Mutating a minibinder against a Heligmosomoides polygyrus HTH CENPB-type domain-containing protein

Target sequence (possibly one domain of the protein): MPVPNCSIRKRQPISLDEKKAIIEEARTKSVPEVAVHFNRKYPESTIRTILKDKEKILKAVEEGAESKRARIRAAKHSVLDEALLRWFKDVRSQNIPVDTHTLKAEAVELARMLDIGDFNASEGWASRFKNRHGIVFKQVQGEAGDLDMEAVSDWHQTVLYKELEL

Starting binder, 77 residues: MFSEEYDGEDFSYRIFGERLSEDEVLIVILFRYRRRPYIIVLRVIGDRVYIRGRGPREDLLELIKDRVREFLRRLRQ

Here is the predicted structure of the unmutated complex.
Amino acid sequence: MPVPNCSIRKRQPISLDEKKAIIEEARTKSVPEVAVHFNRKYPESTIRTILKDKEKILKAVEEGAESKRARIRAAKHSVLDEALLRWFKDVRSQNIPVDTHTLKAEAVELARMLDIGDFNASEGWASRFKNRHGIVFKQVQGEAGDLDMEAVSDWHQTVLYKELEL
Amino acid sequence: MFSEEYDGEDFSYRIFGERLSEDEVLIVILFRYRRRPYIIVLRVIGDRVYIRGRGPREDLLELIKDRVREFLRRLRQ
């Protein structure tokens, strides 16, 4: 029989996520009912204090969530930038002509793969990408392109792996 | 950002990625198979891998799965 630790630790900091959970349960429950819901992990006095600070706590939770979403979006855009550059260099090394429209189309596809919402490959975005990487589109005269890339542009696949153990 | 690459005659790849959080890693794999480039995006959440993108045939994916596992193992260090 495990010794139940009532888990009432006045010195243990209660995380913002825990406080949010208490606030959510209190929408439909009295303070004693919330205490029971969490197996009396938190004293009723603690629950009351948290509810007194409800607005401040929820604001802090939202600010933290906004900061995390911003970091994730920035990381996804950094990955998009790097992947697009490597794709461009690889395609160019194979003497396949790439114009701005093709570049933008690939960027949109990468954004979709990266789950970047509301991504638009504007002319401004494309110009900034080219400037950032020192890319100059030169007019190609007299060059016959290799068209094997048609098969690559036609191929698109999404696969979900849940059993890849790492 | 971290990266890894392999260059062979018929098959090459570049793997790079970014840690999004303690539990989530975003990995992009650029393959070239018989002069065709392919793009695969992996989201690794905990011990699960979610795959999207334009990729090579399934048998070519098997060739790089061990490299992806090793890459992720090094990332956890």
């Amino acid at each position: 029989m495990p010794v139940p630790n009532c888990s009432i630790r006045k010195r243990q900091p209660i995380s913002l996520d825990e406080k949010k959970a208490i606030i959510e349960e209190a929408r439909t429950k009295s303070v004693p009912e919330v205490a029971v819901h969490f197996n009396r992990k938190y004293p009723e006095s603690t629950i009351r204090t948290i509810l007194k600070d409800k607005e401040k706590i929820l604001k802090a939770v939202e600010e933290g969530a906004e900061s995390k979403r911003a970091r994730i979006r920035a990381a996804k855009h950094s990955v998009l930038d790097e992947a697009l550059l490597r794709w461009f260099k690889d395609v160019r090394s194979q003497n396949i002509p790439v114009d701005t429209h093709t570049l933008k189309a690939e960027a949109v596809e990468l954004a979709r793969m990266l789950d970047i919402g509301d991504f638009n490959a504007s002319e401004g975005w494309a110009s900034r990408f080219k400037n950032r990487h020192g890319i100059v589109f030169k007019q190609v005269q007299g060059e016959a392109g290799d068209l094997d890339m048609e098969a690559v542009s036609d191929w698109h696949q999404t696969v979900l792996y849940k059993e890849l153990e790492l | 950002m971290f990266s890894e690459e392999y260059d062979g005659e018929d098959f090459s790849y570049r793997i790079f990625g970014e840690r999004l959080s303690e539990d989530e890693v975003l990995i992009v794999i650029l393959f070239r198979y018989r002069r065709r480039p392919y793009i695969i995006v992996l989201r690794v959440i905990g011990d699960r891998v979610y795959i999207r993108g334009r990729g090579p045939r399934e048998d070519l994916l098997e060739l790089i799965k061990d490299r992806v596992r090793e890459f992720l193992r090094r990332l956890r260090q």

The site on the target took in helical residues from Ile72 to Gln94 and from Glu106 to Leu114, the adjoining Asp115, and a loop-and-strand tail from Trp155 to Leu166. All structures here were modelled, so every effect on binding is a prediction rather than a measurement. Each mutant was built on the running best and compared with it.

1. With F16A and L72V made together, recognition of the target was predicted to deteriorate. The binder's Phe16 had lain against target Val79, Glu82, Ala83 and Arg86, and its Leu72 against target Leu166. Both mutations removed hydrophobic bulk, but the mutant had no reliable pose to show which mattered. It was dropped.

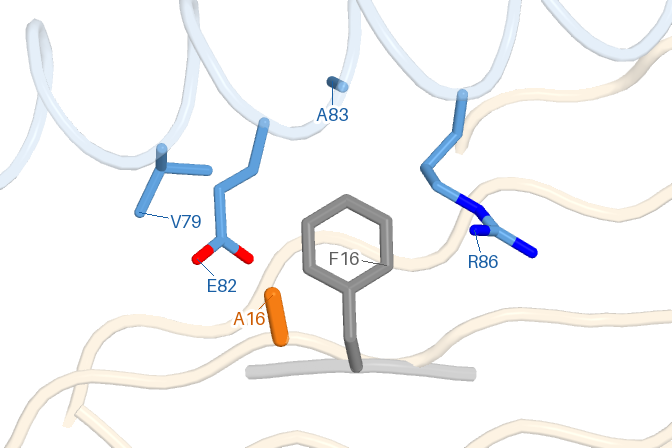
F16A beside target Val79, Glu82, Ala83 and Arg86, with the old side chain gray, the new one orange and target residues blue. The close-ups each come from a single predicted structure, whose polar contacts are dashed; some don't hold up in repeat predictions, and the text doesn't count them.

2. The R32E, R52L mutant was computed to bind less strongly than the running best. Binder Arg32 had formed a salt bridge with target Asp90, which a glutamate would probably repel, while Arg52 had rested on target Met113. No dependable pose emerged, and the pair was discarded.

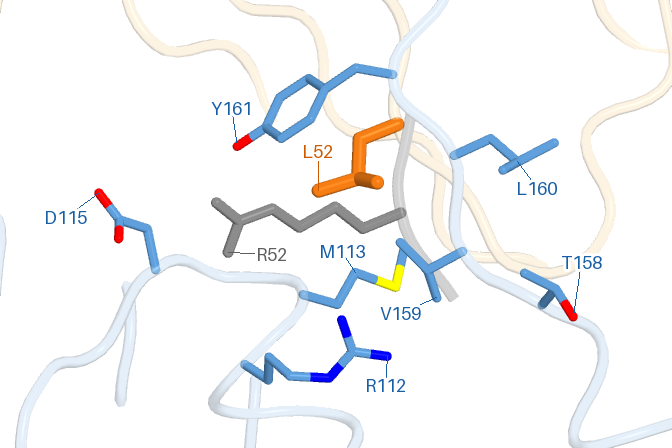
R52L near target Arg112, Met113 and Asp115.

3. With R52L alone installed, the design was predicted to be an inferior binder, again without a convincing pose. This mutation was therefore harmful by itself and was rejected. Leucine might seem a natural partner for target Met113, so I infer that arginine's reach or polar tip mattered too.

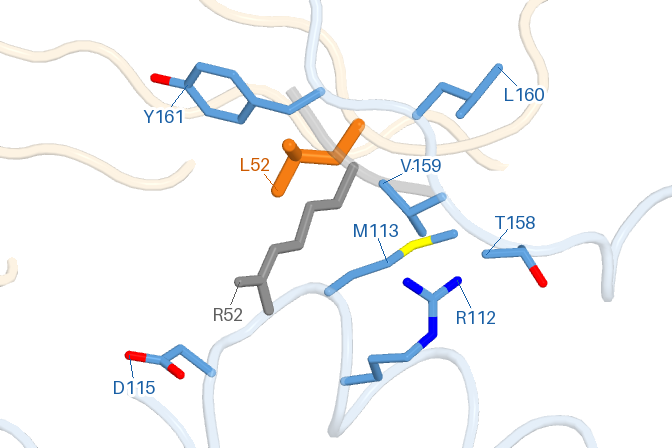
R52L with target Met113, Asp115 and their neighbours.

4. Introducing L30M, R35L and R54M left predicted binding about intact. Binder position 30 lost its contact with target Arg86, and position 35 its faint touch on Gln94. Met54 gave up the salt bridge to target Glu106 and settled on Thr158. The pose moved and binder Arg36 paired with target Asp154, perhaps compensating. Nothing was kept.

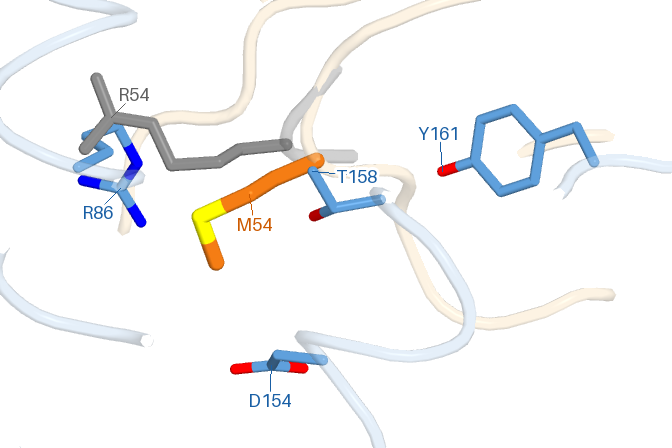
R54M among target Arg86, Asp154, Thr158 and Tyr161, with the old binder laid onto the new pose.

5. Introduced together, V28A, E58Y and R76V gave a modelled affinity that was roughly conserved. Binder Val28 had grazed target Val79, Ala83 and Leu114, whereas alanine grazed only Val79. Position 58 made no lasting contact either way, and position 76 let go of target Leu166. New backbone hydrogen bonds to the target's tail may have offset these losses. The running best stood.

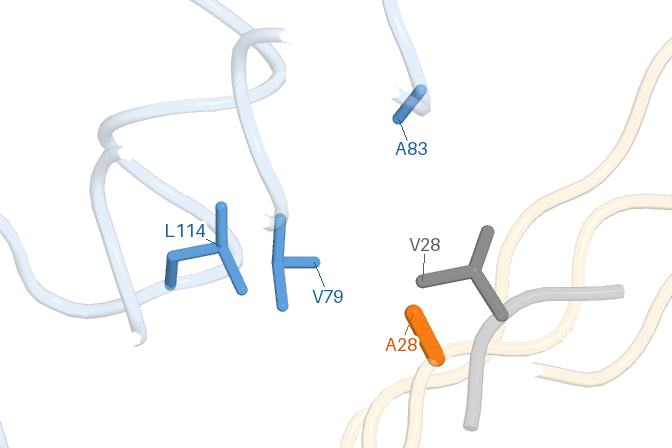
V28A facing target Val79, Ala83 and Leu114.

6. Once M1P and L75I were made, recognition was predicted to improve, and both were carried forward. Binder Met1 had leaned on target Val79 and Glu82, yet proline made no stable contact, and Ile75, newly in reach, only brushed target Tyr161. The benefit may have been indirect: binder Pro37 met target Trp87, and Asp47 and Val49 formed backbone hydrogen bonds with target Tyr161 and Val159. Those bonds also appeared in mutant 5, however, so they cannot be the whole explanation.

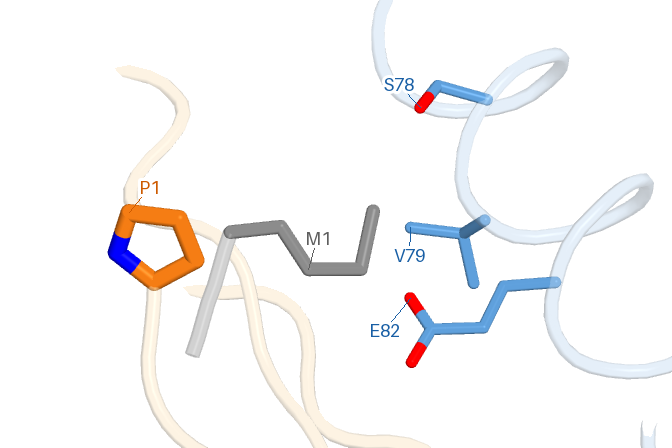
M1P beside target Ser78, Val79 and Glu82.

7. The V41W, L61M mutant was computed to bind far less strongly than the running best, and was abandoned. Binder Val41 had sat against target Met113 and Leu114, and Leu61 against target Trp155. Tryptophan plausibly overfilled a snug hydrophobic spot, but with no trustworthy pose and both mutations present, that remains a guess.

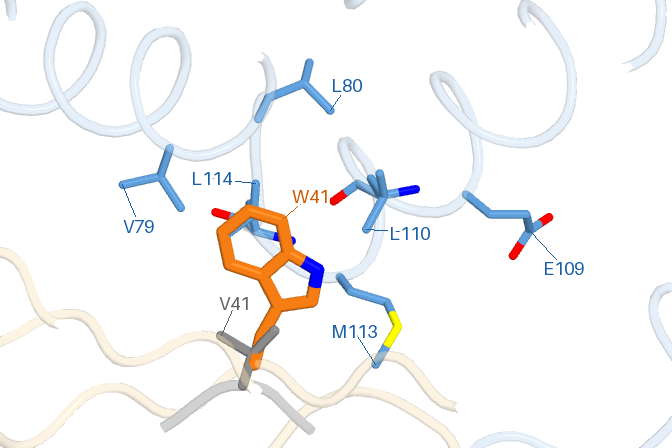
V41W near target Leu110, Met113 and Leu114, with the mutant laid onto the earlier pose.

8. With E9P and G55D installed, the design was predicted to be a superior binder and became the running best. Binder position 9, in a loop, had no regular target contact before or after. Position 55 exchanged a backbone hydrogen bond to target Trp155 for a salt bridge with Lys162. The pose shifted, bringing binder Tyr38 and Ile39 onto target Trp155 and easing Arg43 away from the like-charged target Lys76. Better charge matching or a stiffer loop could each have helped.

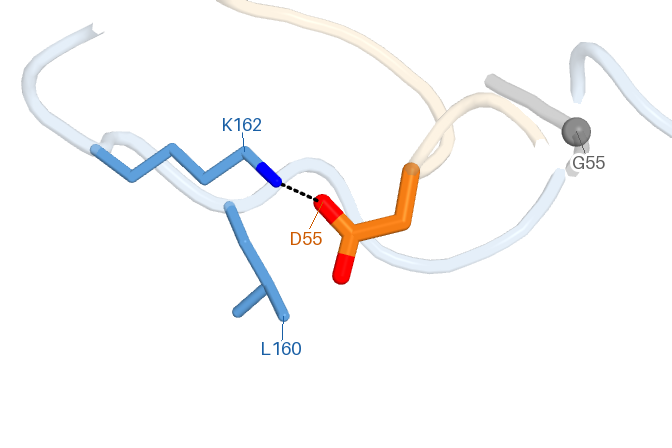
G55D with target Leu160 and Lys162, the old binder laid onto the new pose.

9. Introducing S3V, R14T and F31L raised predicted binding, and all were kept. Binder position 3 still only skimmed target Arg86, and position 31 stayed out of the interface. Arg14 had hardly reached that same arginine, but Thr14 packed against it, and binder Glu5 gained a salt bridge to it. Removing a positive charge beside Arg86 is an attractive explanation, though no mutant isolated it. Binder Arg54 also regained its pairing with target Glu106.

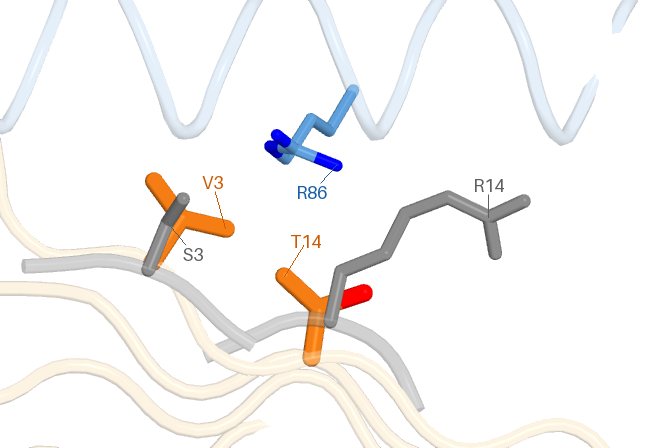
R14T and S3V around target Arg86.

10. Introduced into the binder, R54G gave a predicted affinity that was compromised, so arginine stayed. It had bridged to target Glu106 and lain across Met113 and Trp155, and glycine did none of this. Since methionine was tolerated in mutant 4, albeit in a different background, losing the long side chain may have mattered more than losing the charge.

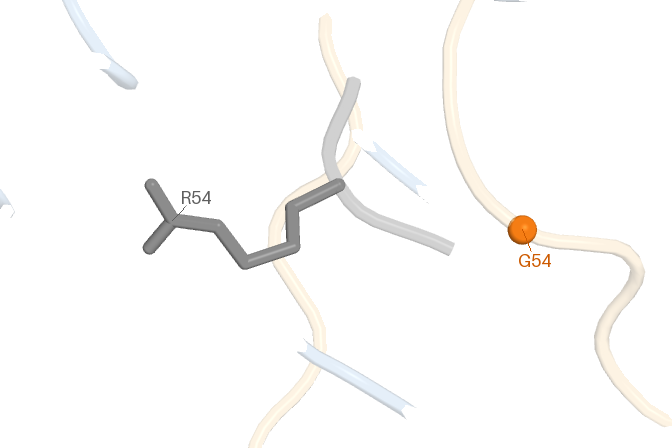
R54G with the old binder laid onto the new pose and no target residue near enough to draw.

11. When F16V was made, recognition was predicted to improve, and the mutation was adopted. Valine kept the phenylalanine's contacts with target Val79 and Glu82 but gave up Ala83 and Arg86. Meanwhile binder Pro1 and Val3 closed onto target Glu82, and Leu20 onto Ala75. A smaller, strand-friendly side chain seemingly let the sheet sit closer to the helix. Alanine in mutant 1 may have been too small, unless L72V was responsible there.

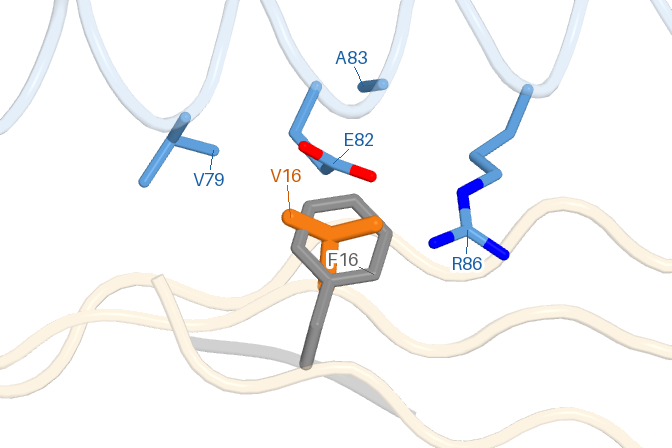
F16V against target Val79, Glu82, Ala83 and Arg86.

12. The R48E, I51F, E62D mutant was computed to bind about as strongly as the running best, and was not retained. Binder positions 48 and 51 lost their slight contacts with the target's tail, while position 62 had none to lose. In the shifted pose, binder Pro37 found target Thr158 and Val159 but Arg54 parted from target Glu106, apparently an even trade.

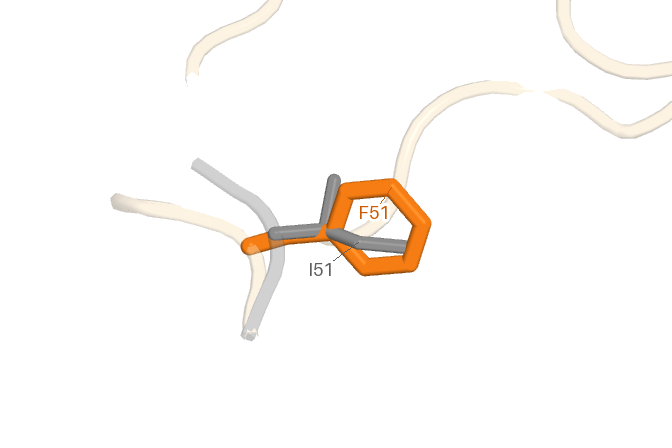
I51F with the old binder laid onto the new pose and no target residue in drawing range.

13. With D23E installed, the design was predicted to be an equivalent binder. This binder loop position kept its charge and had no persistent target contact in either form, so little change was to be expected. Aspartate remained.

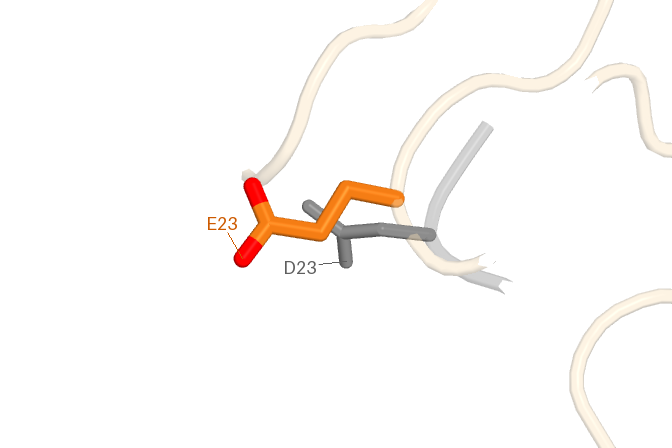
D23E, with no target residue close enough to show.

14. Introducing S21D left predicted binding essentially intact, and it was passed over. The binder's serine had made no consistent contact, whereas aspartate formed a salt bridge with target Lys68. Ion pairs at the rim of an interface often add little, because water competes for both charges.

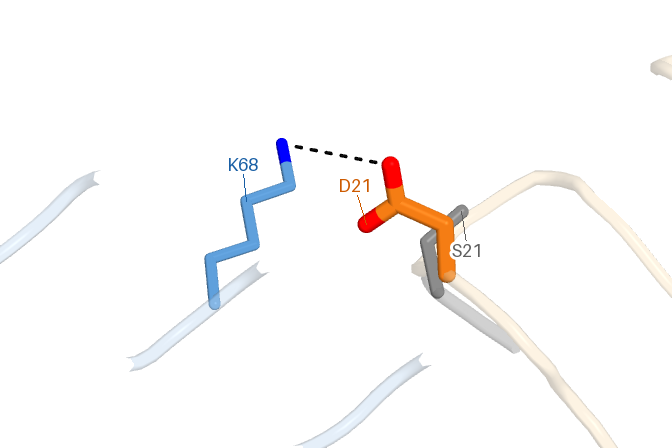
S21D next to target Lys68.

15. Introduced into a binder loop, R35G gave a modelled affinity that was about conserved. Arginine had only just reached target Gln94 and glycine touched nothing, suggesting a dispensable contact, in keeping with mutant 4. The running best was unchanged.

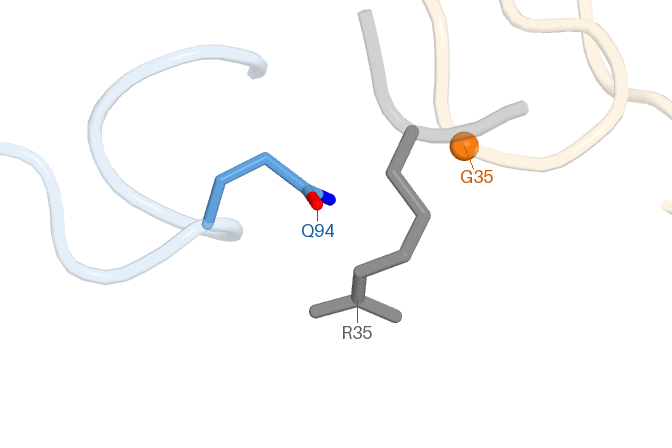
R35G near target Gln94.

16. With Y50R and E58M made, recognition was predicted to continue largely unaltered. Binder position 50 swapped packing on target Tyr161 for a salt bridge to Asp115, possibly of similar worth. Position 58 merely moved its glancing contact from target Lys162 to Leu164. Neither mutation was taken on.

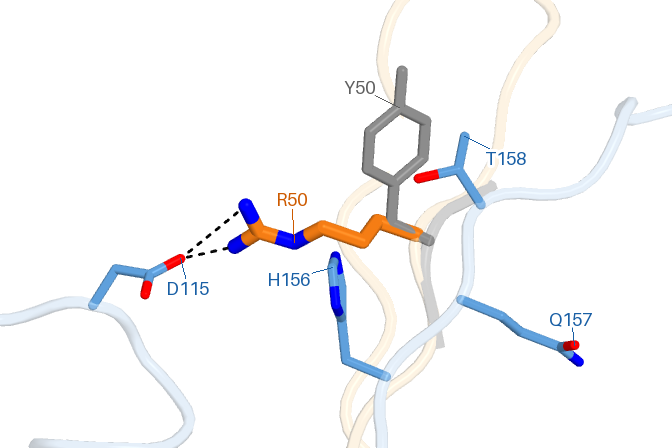
Y50R near target Asp115, His156, Gln157 and Thr158, with the old binder laid onto the new pose.

17. The G53A, R69E mutant was computed to bind about as strongly as the running best, and was set aside. Like glycine, binder Ala53 only brushed target Met113 and the tail. Glu69 lost arginine's hydrogen bond to the backbone of target Glu165 and its packing on Leu166. The pose moved and binder Val41 gained target Leu114, which may have balanced the loss.

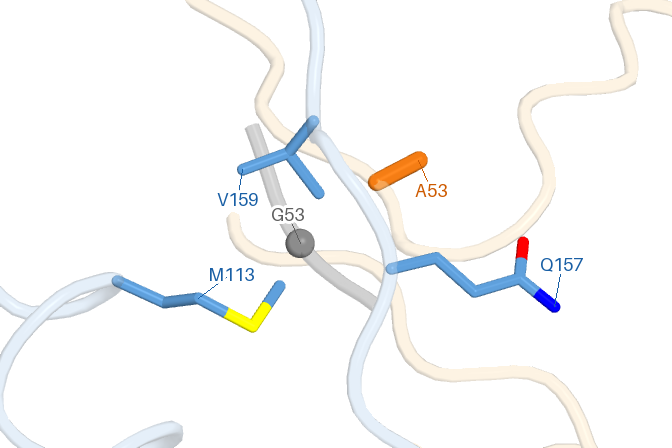
G53A beside target Met113, Gln157 and Val159.

The best design overall was mutant 11, carrying M1P, S3V, E9P, R14T, F16V, F31L, G55D and L75I. It was predicted to bind far better than the starting binder, with a confidently modelled interface.

Final sequence: PFVEEYDGPDFSYTIVGERLSEDEVLIVILLRYRRRPYIIVLRVIGDRVYIRGRDPREDLLELIKDRVREFLRRIRQ

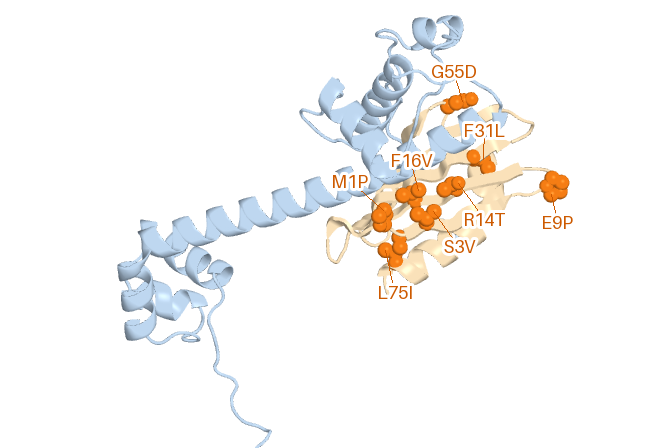
The final complex, with the target pale blue, the binder pale orange and side chains that differ from the start as orange spheres.

For this target, the predictions favor a sheet of modest hydrophobic side chains laid against the helices. Binder Val16, Leu20, Leu26 and Val28 covered the surface around target Ala75, Val79, Ala83 and Leu114, Leu30 met Arg86 and Trp87, and Ile39 and Val41 covered Leu110 and Met113. Valine was preferred to phenylalanine at 16, and tryptophan at 41 looked risky.

Around that core, the models favor complementary charges and long side chains. Binder Arg52 had the clearest support: in the final model it packed on target Met113, hydrogen-bonded to the backbone of Arg112 and Met113, and paired with Asp115. Binder Arg54 spanned target Glu106 and Trp155, Arg32 met target Asp90, and Glu5 with a neutral Thr14 suited target Arg86. Leucine at 52 and glycine at 54 are best avoided, as probably is an acid at 32. Contacts with the target's tail were more interchangeable, and an extra salt bridge at the rim brought no predicted gain.